A minibinder against a DUF4878 domain-containing protein

A helical phenylalanine of the target, a DUF4878 domain-containing protein, presented its aromatic ring to the second and third helices of an 81-residue minibinder. Every structure and every verdict on binding here came from computation, not experiment.

Target sequence: MKKQLLFTTLLFITFFSFSQSAPKESAELFFKEFKEKGSSTAIDNLYKPNKWISKNSDAIIQLKSQIAGLNEDFVGKLYGHELMFEKKLADSYILLSYMVKYDRQPIRFTFQFYKPNDEWVIYSFKYDGNIDEEVEESAKLYNFRL

Starting binder: SELVDRIRARARDAPRFQPYIDAFDQLLGREGGSEPFDPNDPYEVDLLARMVEAMARSPGGEDDPDVRRLLAEAEELERRQ

Predicted starting complex, target first:
């Protein structure tokens, strides 16, 4: 009896697309580090791949100040996060909007990633308290369809 | 509002408090202070009170007489809601 198993094995050295959603993986890593290592470290690591944005820039220093103010005494305990919205522009730009679940209130964290060549790089990160803008924008689009 | 302006002034004199007002402004979406604080909006008043309470619990805030006064004023504003 001849076994014909060898060629199927070769086929499964898979050119798995290494196109995992690097933006969503980067966001999940950010949230893990944010909780475990603190906001300053999480921001530094998020922006590290971006050679054009120095951690000593005024924008990053200000961002670190803003996010350091989100402590348990102000906004309560952090319980987790959920992806609310994802918007792609072509294959090279993505916005990810997360609800971050603080005991006091939900807070929106927005990541924008850009892929100028083969690698995704953070372009912009910010937070705000404007969860209701997500609902209001959806309501506006619904009313237009009426 | 006069209360928020005094909080900003306190943070300018004591930079350790600056993160609290920066977070407050960012949570309200006040990029560059484009809208004044609304003392009649229960959400804004509650957020203000929680910010000042966090300042008062922070290192150096517990013993700061100005922060304690600001906290008392914020709590009074909150009670009027």
């Amino acid at each position: 009896m001849k076994k014909q198993l060898l060629f199927t094995t070769l086929l499964f050295i898979t050119f798995f697309s290494f196109s995992q959603s690097a933006p969503k993986e980067s966001a999940e890593l950010f949230f893990k580090e944010f909780k475990e290592k603190g906001s300053s470290t999480a921001i530094d690591n998020l922006y590290k791949p971006n050679k054009w944005i120095s951690k000593n820039s005024d924008a990053i220093i200000q961002l670190k100040s803003q996010i350091a103010g989100l402590n348990e005494d102000f906004v309560g305990k952090l319980y987790g996060h959920e992806l609310m919205f994802e918007k792609k522009l072509a294959d090279s730009y993505i916005l990810l909007s997360y609800m971050v679940k603080y005991d006091r209130q939900p807070i929106r964290f927005t990541f924008q990633f850009y892929k100028p060549n083969d690698e995704w790089v953070i372009y912009s990160f910010k937070y705000d308290g404007n969860i209701d803008e997500e609902v209001e924008e959806s309501a506006k689009l619904y009313n237009f369809r009426l | 509002s006069e209360l928020v302006d005094r909080i900003r002034a306190r943070a300018r004199d004591a930079p350790r408090f600056q993160p609290y007002i920066d977070a407050f402004d960012q949570l309200l979406g006040r990029e560059g202070g484009s809208e004044p604080f609304d003392p009649n909006d229960p959400y804004e008043v509650d957020l203000l009170a929680r910010m000042v309470e966090a300042m008062a619990r922070s290192p150096g805030g517990e013993d700061d007489p100005d922060v304690r006064r600001l906290l008392a004023e914020a709590e009074e504003l909150e009670r009027r809601q």

That residue, target F74, met binder A23 and L27 from helix 2, and L47, R50, M51 and A54 from helix 3. Around it the target offered nonpolar L70 and I107, aromatic Y127, polar S65, Q66, N71 and Q105, and charged D73 and R104. Each candidate carried one binder mutation and was compared with its parent, the best design so far, called the incumbent.

The first candidate carried D46V, replacing a helix 3 aspartate that formed a salt bridge with target R104. Predicted binding was weaker. No dependable pose emerged, but valine cannot pair with arginine, so the loss of a charge partner for R104 was a likely cause.

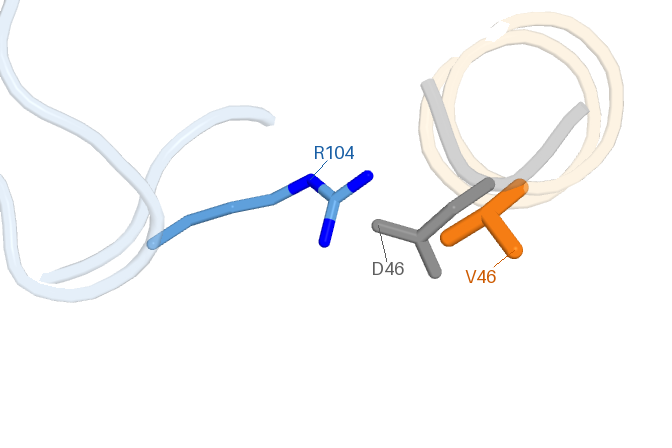
Binder mutation D46V beside target R104, with the old side chain gray, the new one orange and the target blue. In every panel, a dashed line is a polar contact in that particular model; the discussion ignores those that don't recur across predictions.

E31P changed a loop glutamate that only grazed target K126. This candidate was a better predicted binder and became the incumbent. The proline merely brushed target Q66, so contacts did not explain the gain; it may have stiffened the loop.

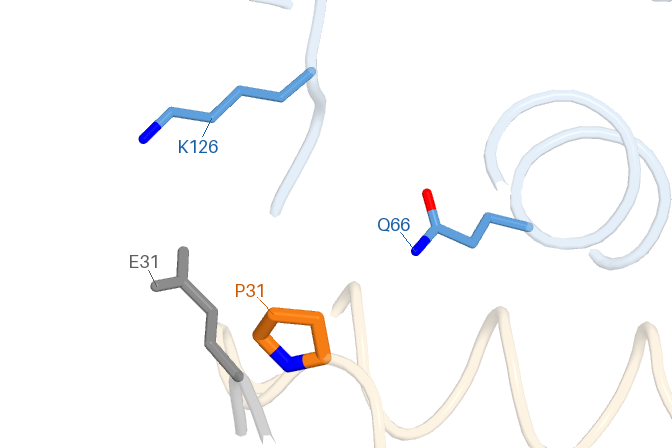
E31P with target Q66 and K126.

In helix 2, L27R replaced a leucine that lay against target L70, F74, I107 and Y127 and shared a backbone hydrogen bond with G129. Predicted binding was far weaker, and the binder could not be placed reliably. This largely nonpolar patch probably could not compensate for stripping water from a charged group.

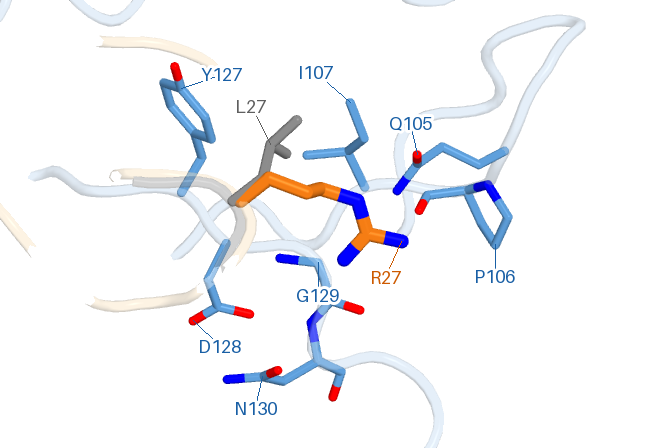
L27R laid onto the earlier design's pose, near target I107, Y127 and G129.

Q26S shortened the neighboring glutamine, which rested on target Q66 and Y127 and hydrogen-bonded to Q66 and the Y127 backbone. The mutation was predicted to be tolerated but was not kept. Serine retained only the packing against Y127, and binder Y20 stopped packing against target N71. The glutamine's hydrogen bonds apparently added little net benefit.

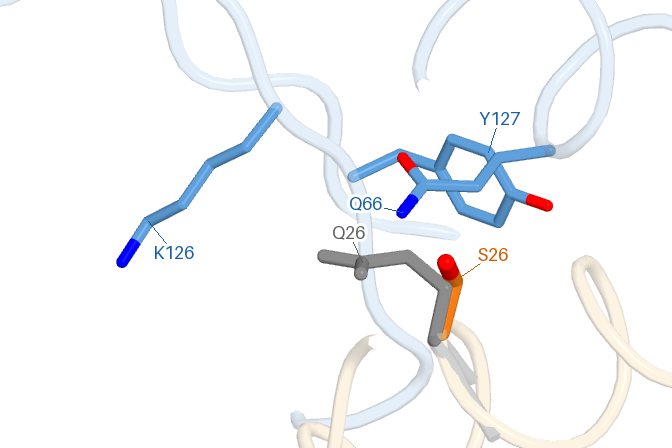
Q26S with target Q66, K126 and Y127.

A23R put arginine in place of a helix 2 alanine that sat against target G69 and F74. The result was a much poorer predicted binder with no trustworthy pose. Glycine lets a partner helix approach closely, which probably left no room for a long side chain.

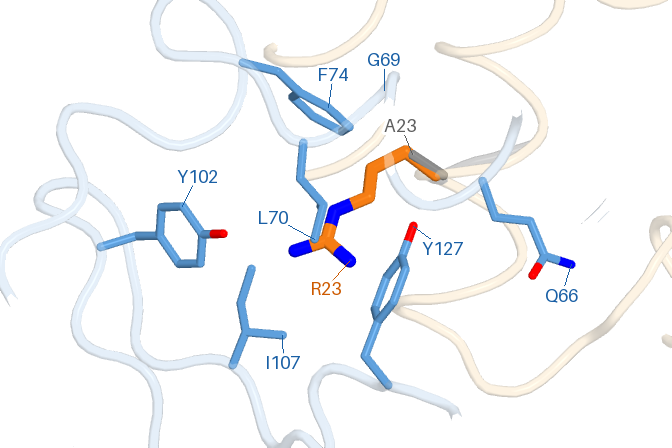
A23R laid onto the earlier design's pose, near target G69, L70 and F74.

L27I exchanged the leucine touching target L70, F74, I107 and Y127 for its isomer. Predicted binding was stronger, and the mutation joined E31P in the incumbent. Isoleucine kept L70, F74, I107 and the backbone bond to G129 but gave up Y127, while binder Y20 lost its packing against target N71. With no partner gained, a better fit of the differently branched side chain was only a possible explanation.

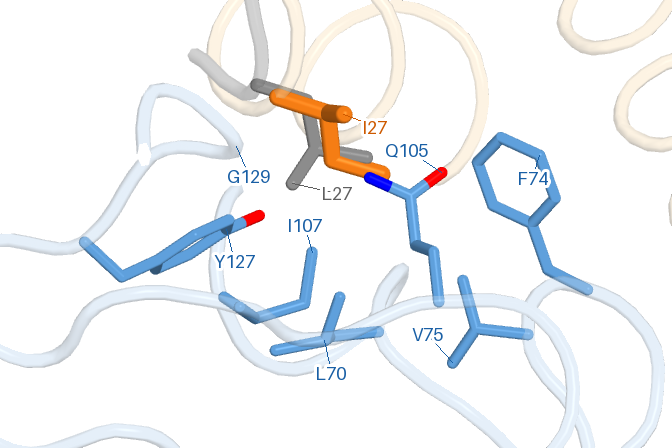
L27I among target L70, F74, I107, Y127 and G129.

Q26G removed the side chain that hydrogen-bonded to target Q66 and the Y127 backbone. Predicted binding was essentially unchanged, and the incumbent stood. Glycine made only glancing contact with target Q66, Y127, D128 and G129, again suggesting that the glutamine was dispensable.

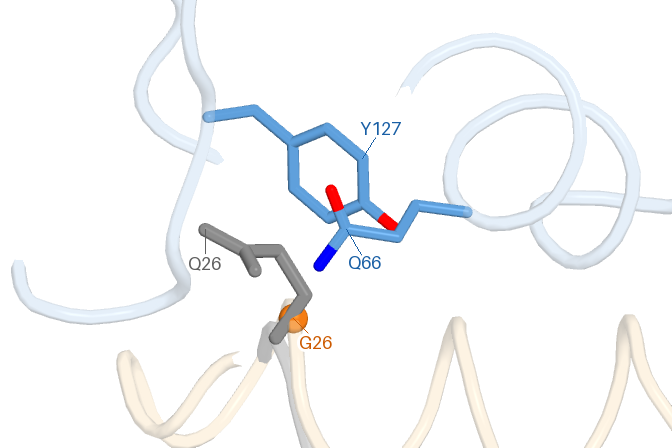
Q26G with target Q66 and Y127.

With A23P, proline replaced the alanine facing target G69 and F74. It was predicted to be severely damaging, and the arrangement of the complex became uncertain. Though compact, proline lacks the amide hydrogen that helps hold a helix together, and it may have distorted helix 2 at this close approach.

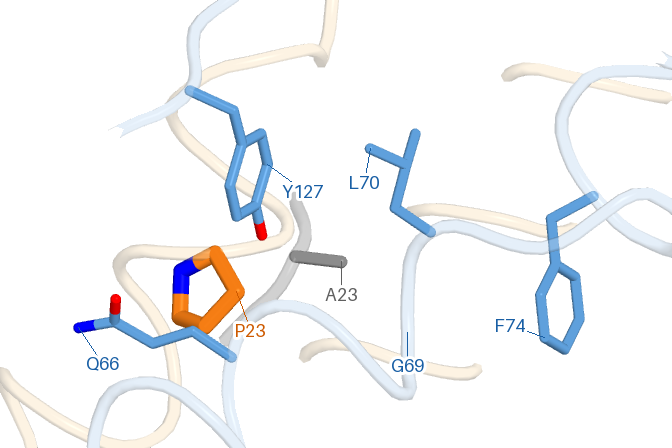
A23P with target G69, L70 and F74.

On helix 3, L47Y altered a leucine in contact with target F74 and R104. Predicted binding was much weaker. No reliable pose showed where the tyrosine went, but its rigid ring and hydroxyl may have been too bulky for the space that leucine filled.

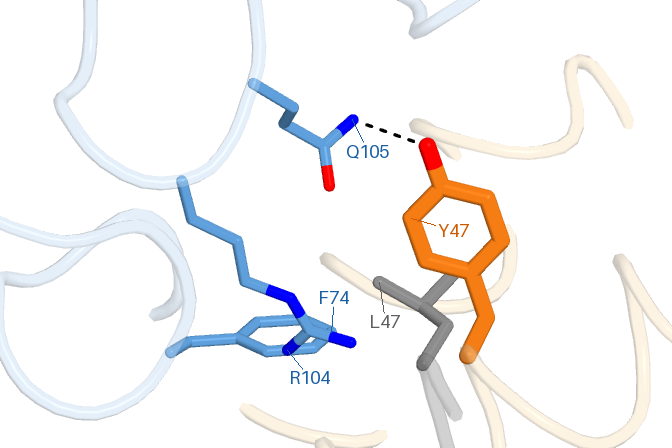
L47Y with target F74, R104 and Q105.

F24Y added a hydroxyl to a helix 2 phenylalanine that, in the incumbent, leaned on target F74. The candidate was neither a better nor a poorer predicted binder and was set aside. Tyrosine held the same contact, presumably because the ring was preserved and the hydroxyl found room.

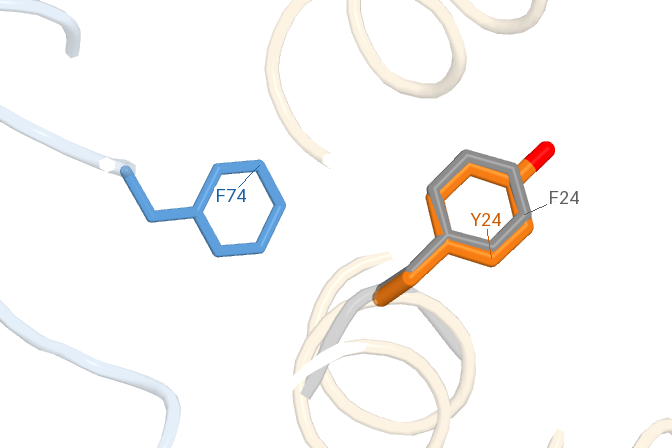
F24Y beside target F74.

Q26K substituted lysine for the glutamine bonded to target Q66 and the Y127 backbone. Predicted binding was far weaker. Lysine still lay against both residues but made neither hydrogen bond. Serine and glycine had shed those bonds harmlessly, so the new positive charge, perhaps uncomfortably near target K126, was the likelier cause.

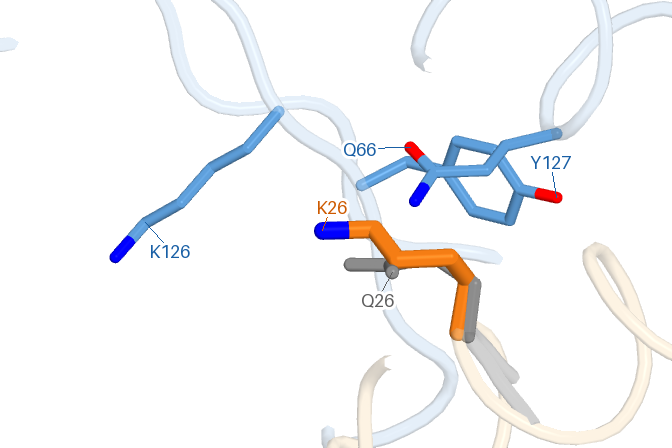
Q26K with target Q66, K126 and Y127.

Y43R replaced a helix 3 tyrosine that hydrogen-bonded to target Q105. The exchange was predicted to be tolerated, without displacing the incumbent. Arginine found no lasting partner, while binder R57 regained a salt bridge with target D73. Either the tyrosine's bond mattered little or that bridge offset its loss.

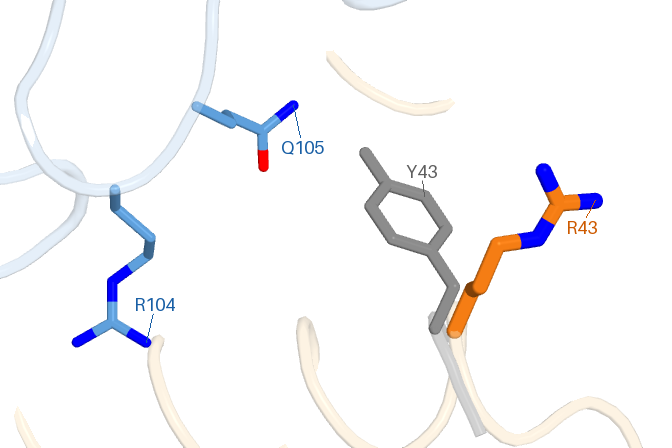
Y43R with target R104 and Q105.

D22N neutralized a helix 2 aspartate that touched target S65 and Q66 and hydrogen-bonded to S65. Predicted binding stayed about level, and aspartate was retained. Asparagine preserved the hydrogen bond and the Q66 contact, which suggested that the charge was not required.

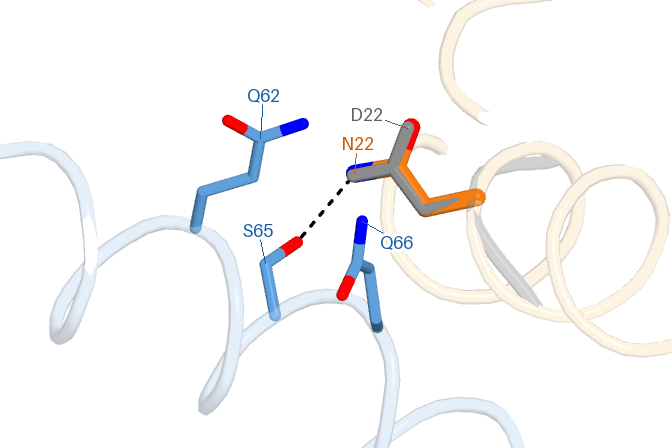
D22N with target Q62, S65 and Q66.

A54T enlarged a helix 3 alanine lying against target D73 and F74. This gave a poorer predicted binder. Threonine kept both contacts, but binder Y20 lost its hydrogen bond to target N71, and binder R50 came close to the like-charged target R104. The branched side chain may have nudged the binder out of position.

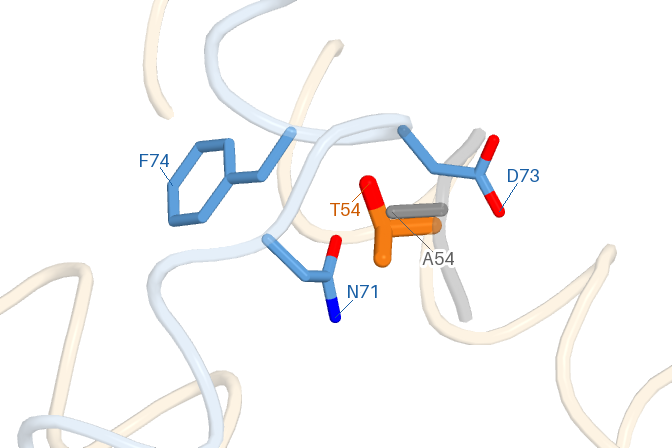
A54T with target N71, D73 and F74.

In F24R, arginine took the place of the binder ring that met target F74. The mutation was predicted to be highly damaging and yielded no credible pose. Since tyrosine had been tolerated, the position probably needed an uncharged, ring-like surface, whether for the target or for the binder's own fold.

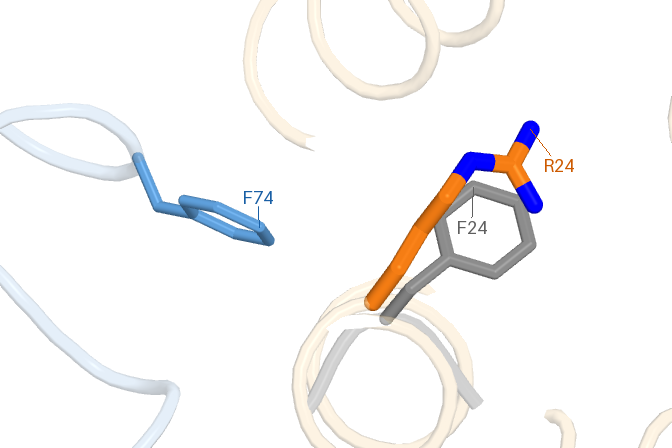
F24R beside target F74.

R50I replaced the helix 3 arginine that ran alongside target F74 and R104. Predicted binding was far weaker, and the binder's placement was unresolved. Removing a positive charge near R104 was evidently not enough to help; a branched, wholly nonpolar group may have suited that charged neighbor badly.

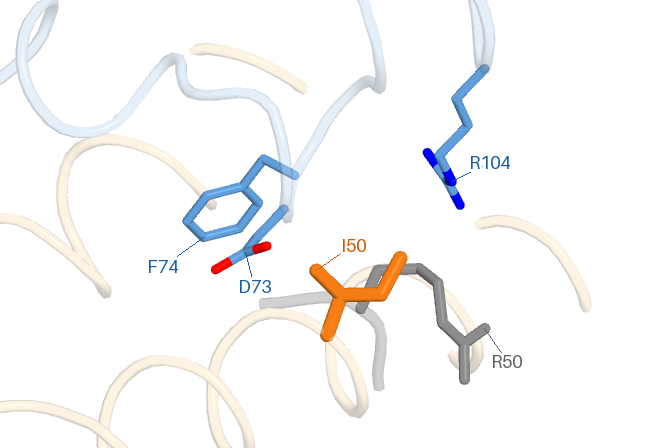
R50I with target D73, F74 and R104.

R50D reversed the charge of the same arginine beside target F74 and R104. The candidate was a far better predicted binder and became the incumbent. Aspartate kept both contacts and formed a salt bridge with R104, while binder D46 lost its own bridge to that residue. Turning a like-charged neighbor into an attractive one probably accounted for the gain.

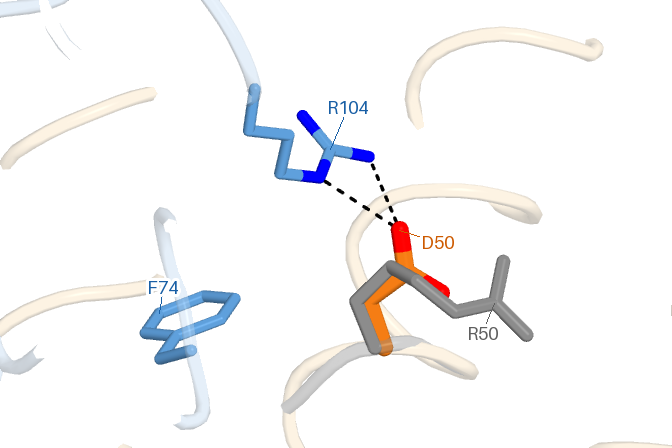
R50D with target F74 and R104.

Q26F introduced a ring where glutamine had hydrogen-bonded to target Q66 and the Y127 backbone. Predicted binding was much weaker, with no dependable model of the complex. Given the tolerance for serine and glycine, crowding was more plausible than the missing bonds as a cause.

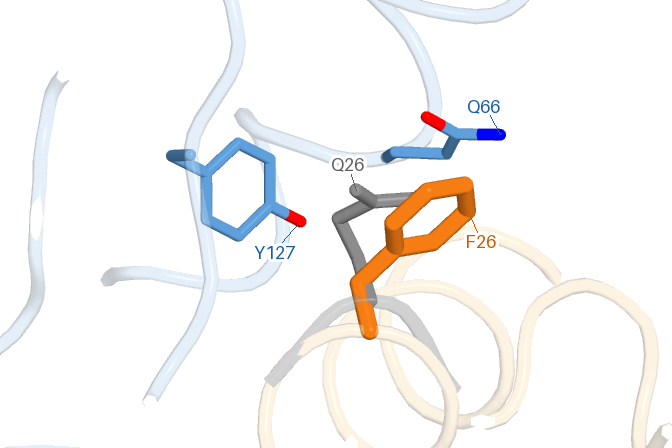
Q26F with target Q66 and Y127.

I27R replaced the isoleucine that nestled against target L70, F74 and I107 and bonded through its backbone to G129. It was predicted to be severely damaging, and the pose was again uncertain. As with L27R, the likely problem was a long, charged side chain in a nonpolar patch.

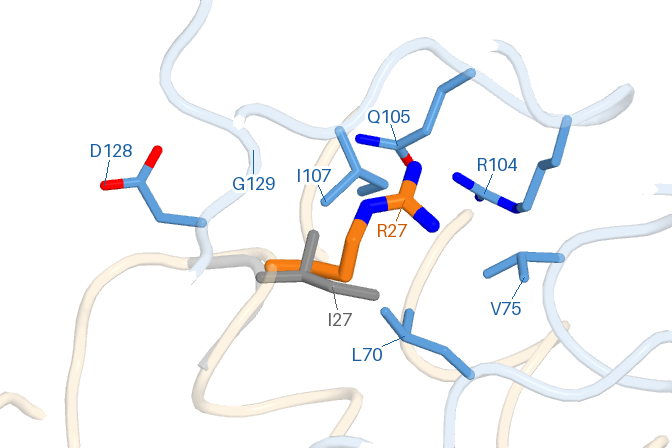
I27R laid onto the earlier design's pose, near target L70, I107 and G129.

The best design combined E31P, L27I and R50D. It was a far better predicted binder than the starting design, and its interface was modelled with confidence.

Final binder: SELVDRIRARARDAPRFQPYIDAFDQILGRPGGSEPFDPNDPYEVDLLADMVEAMARSPGGEDDPDVRRLLAEAEELERRQ

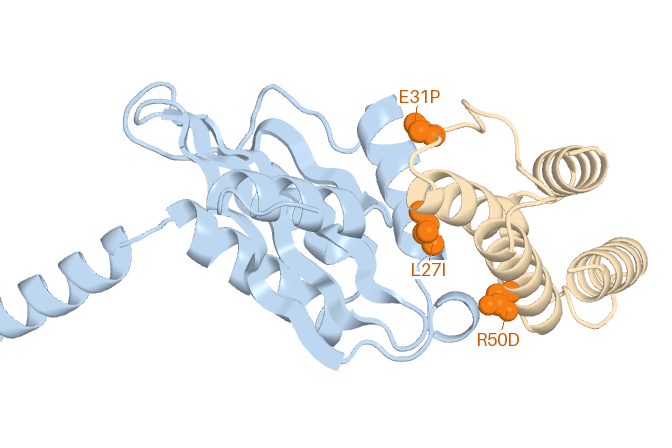
The final complex, with the target pale blue, the binder pale orange and the side chains that differ from the start as orange spheres.

The predictions favored a binder that surrounded target F74 with closely fitted, largely nonpolar side chains: isoleucine over leucine at 27, phenylalanine or tyrosine at 24, leucine at 47, and alanine at 23 and 54. They also favored an acidic partner for target R104, best supplied by aspartate at 50, and proline in the loop at 31. The polar contacts of binder positions 22, 26 and 43 were more negotiable, while binder P19, Y20, M51 and R57 touched the target but went untested. The changes to avoid, by these predictions, were arginine at 23, 24 or 27, proline at 23, added bulk at 47 or 54, lysine or phenylalanine at 26, and branched nonpolar residues at 46 or 50, beside the target's arginine.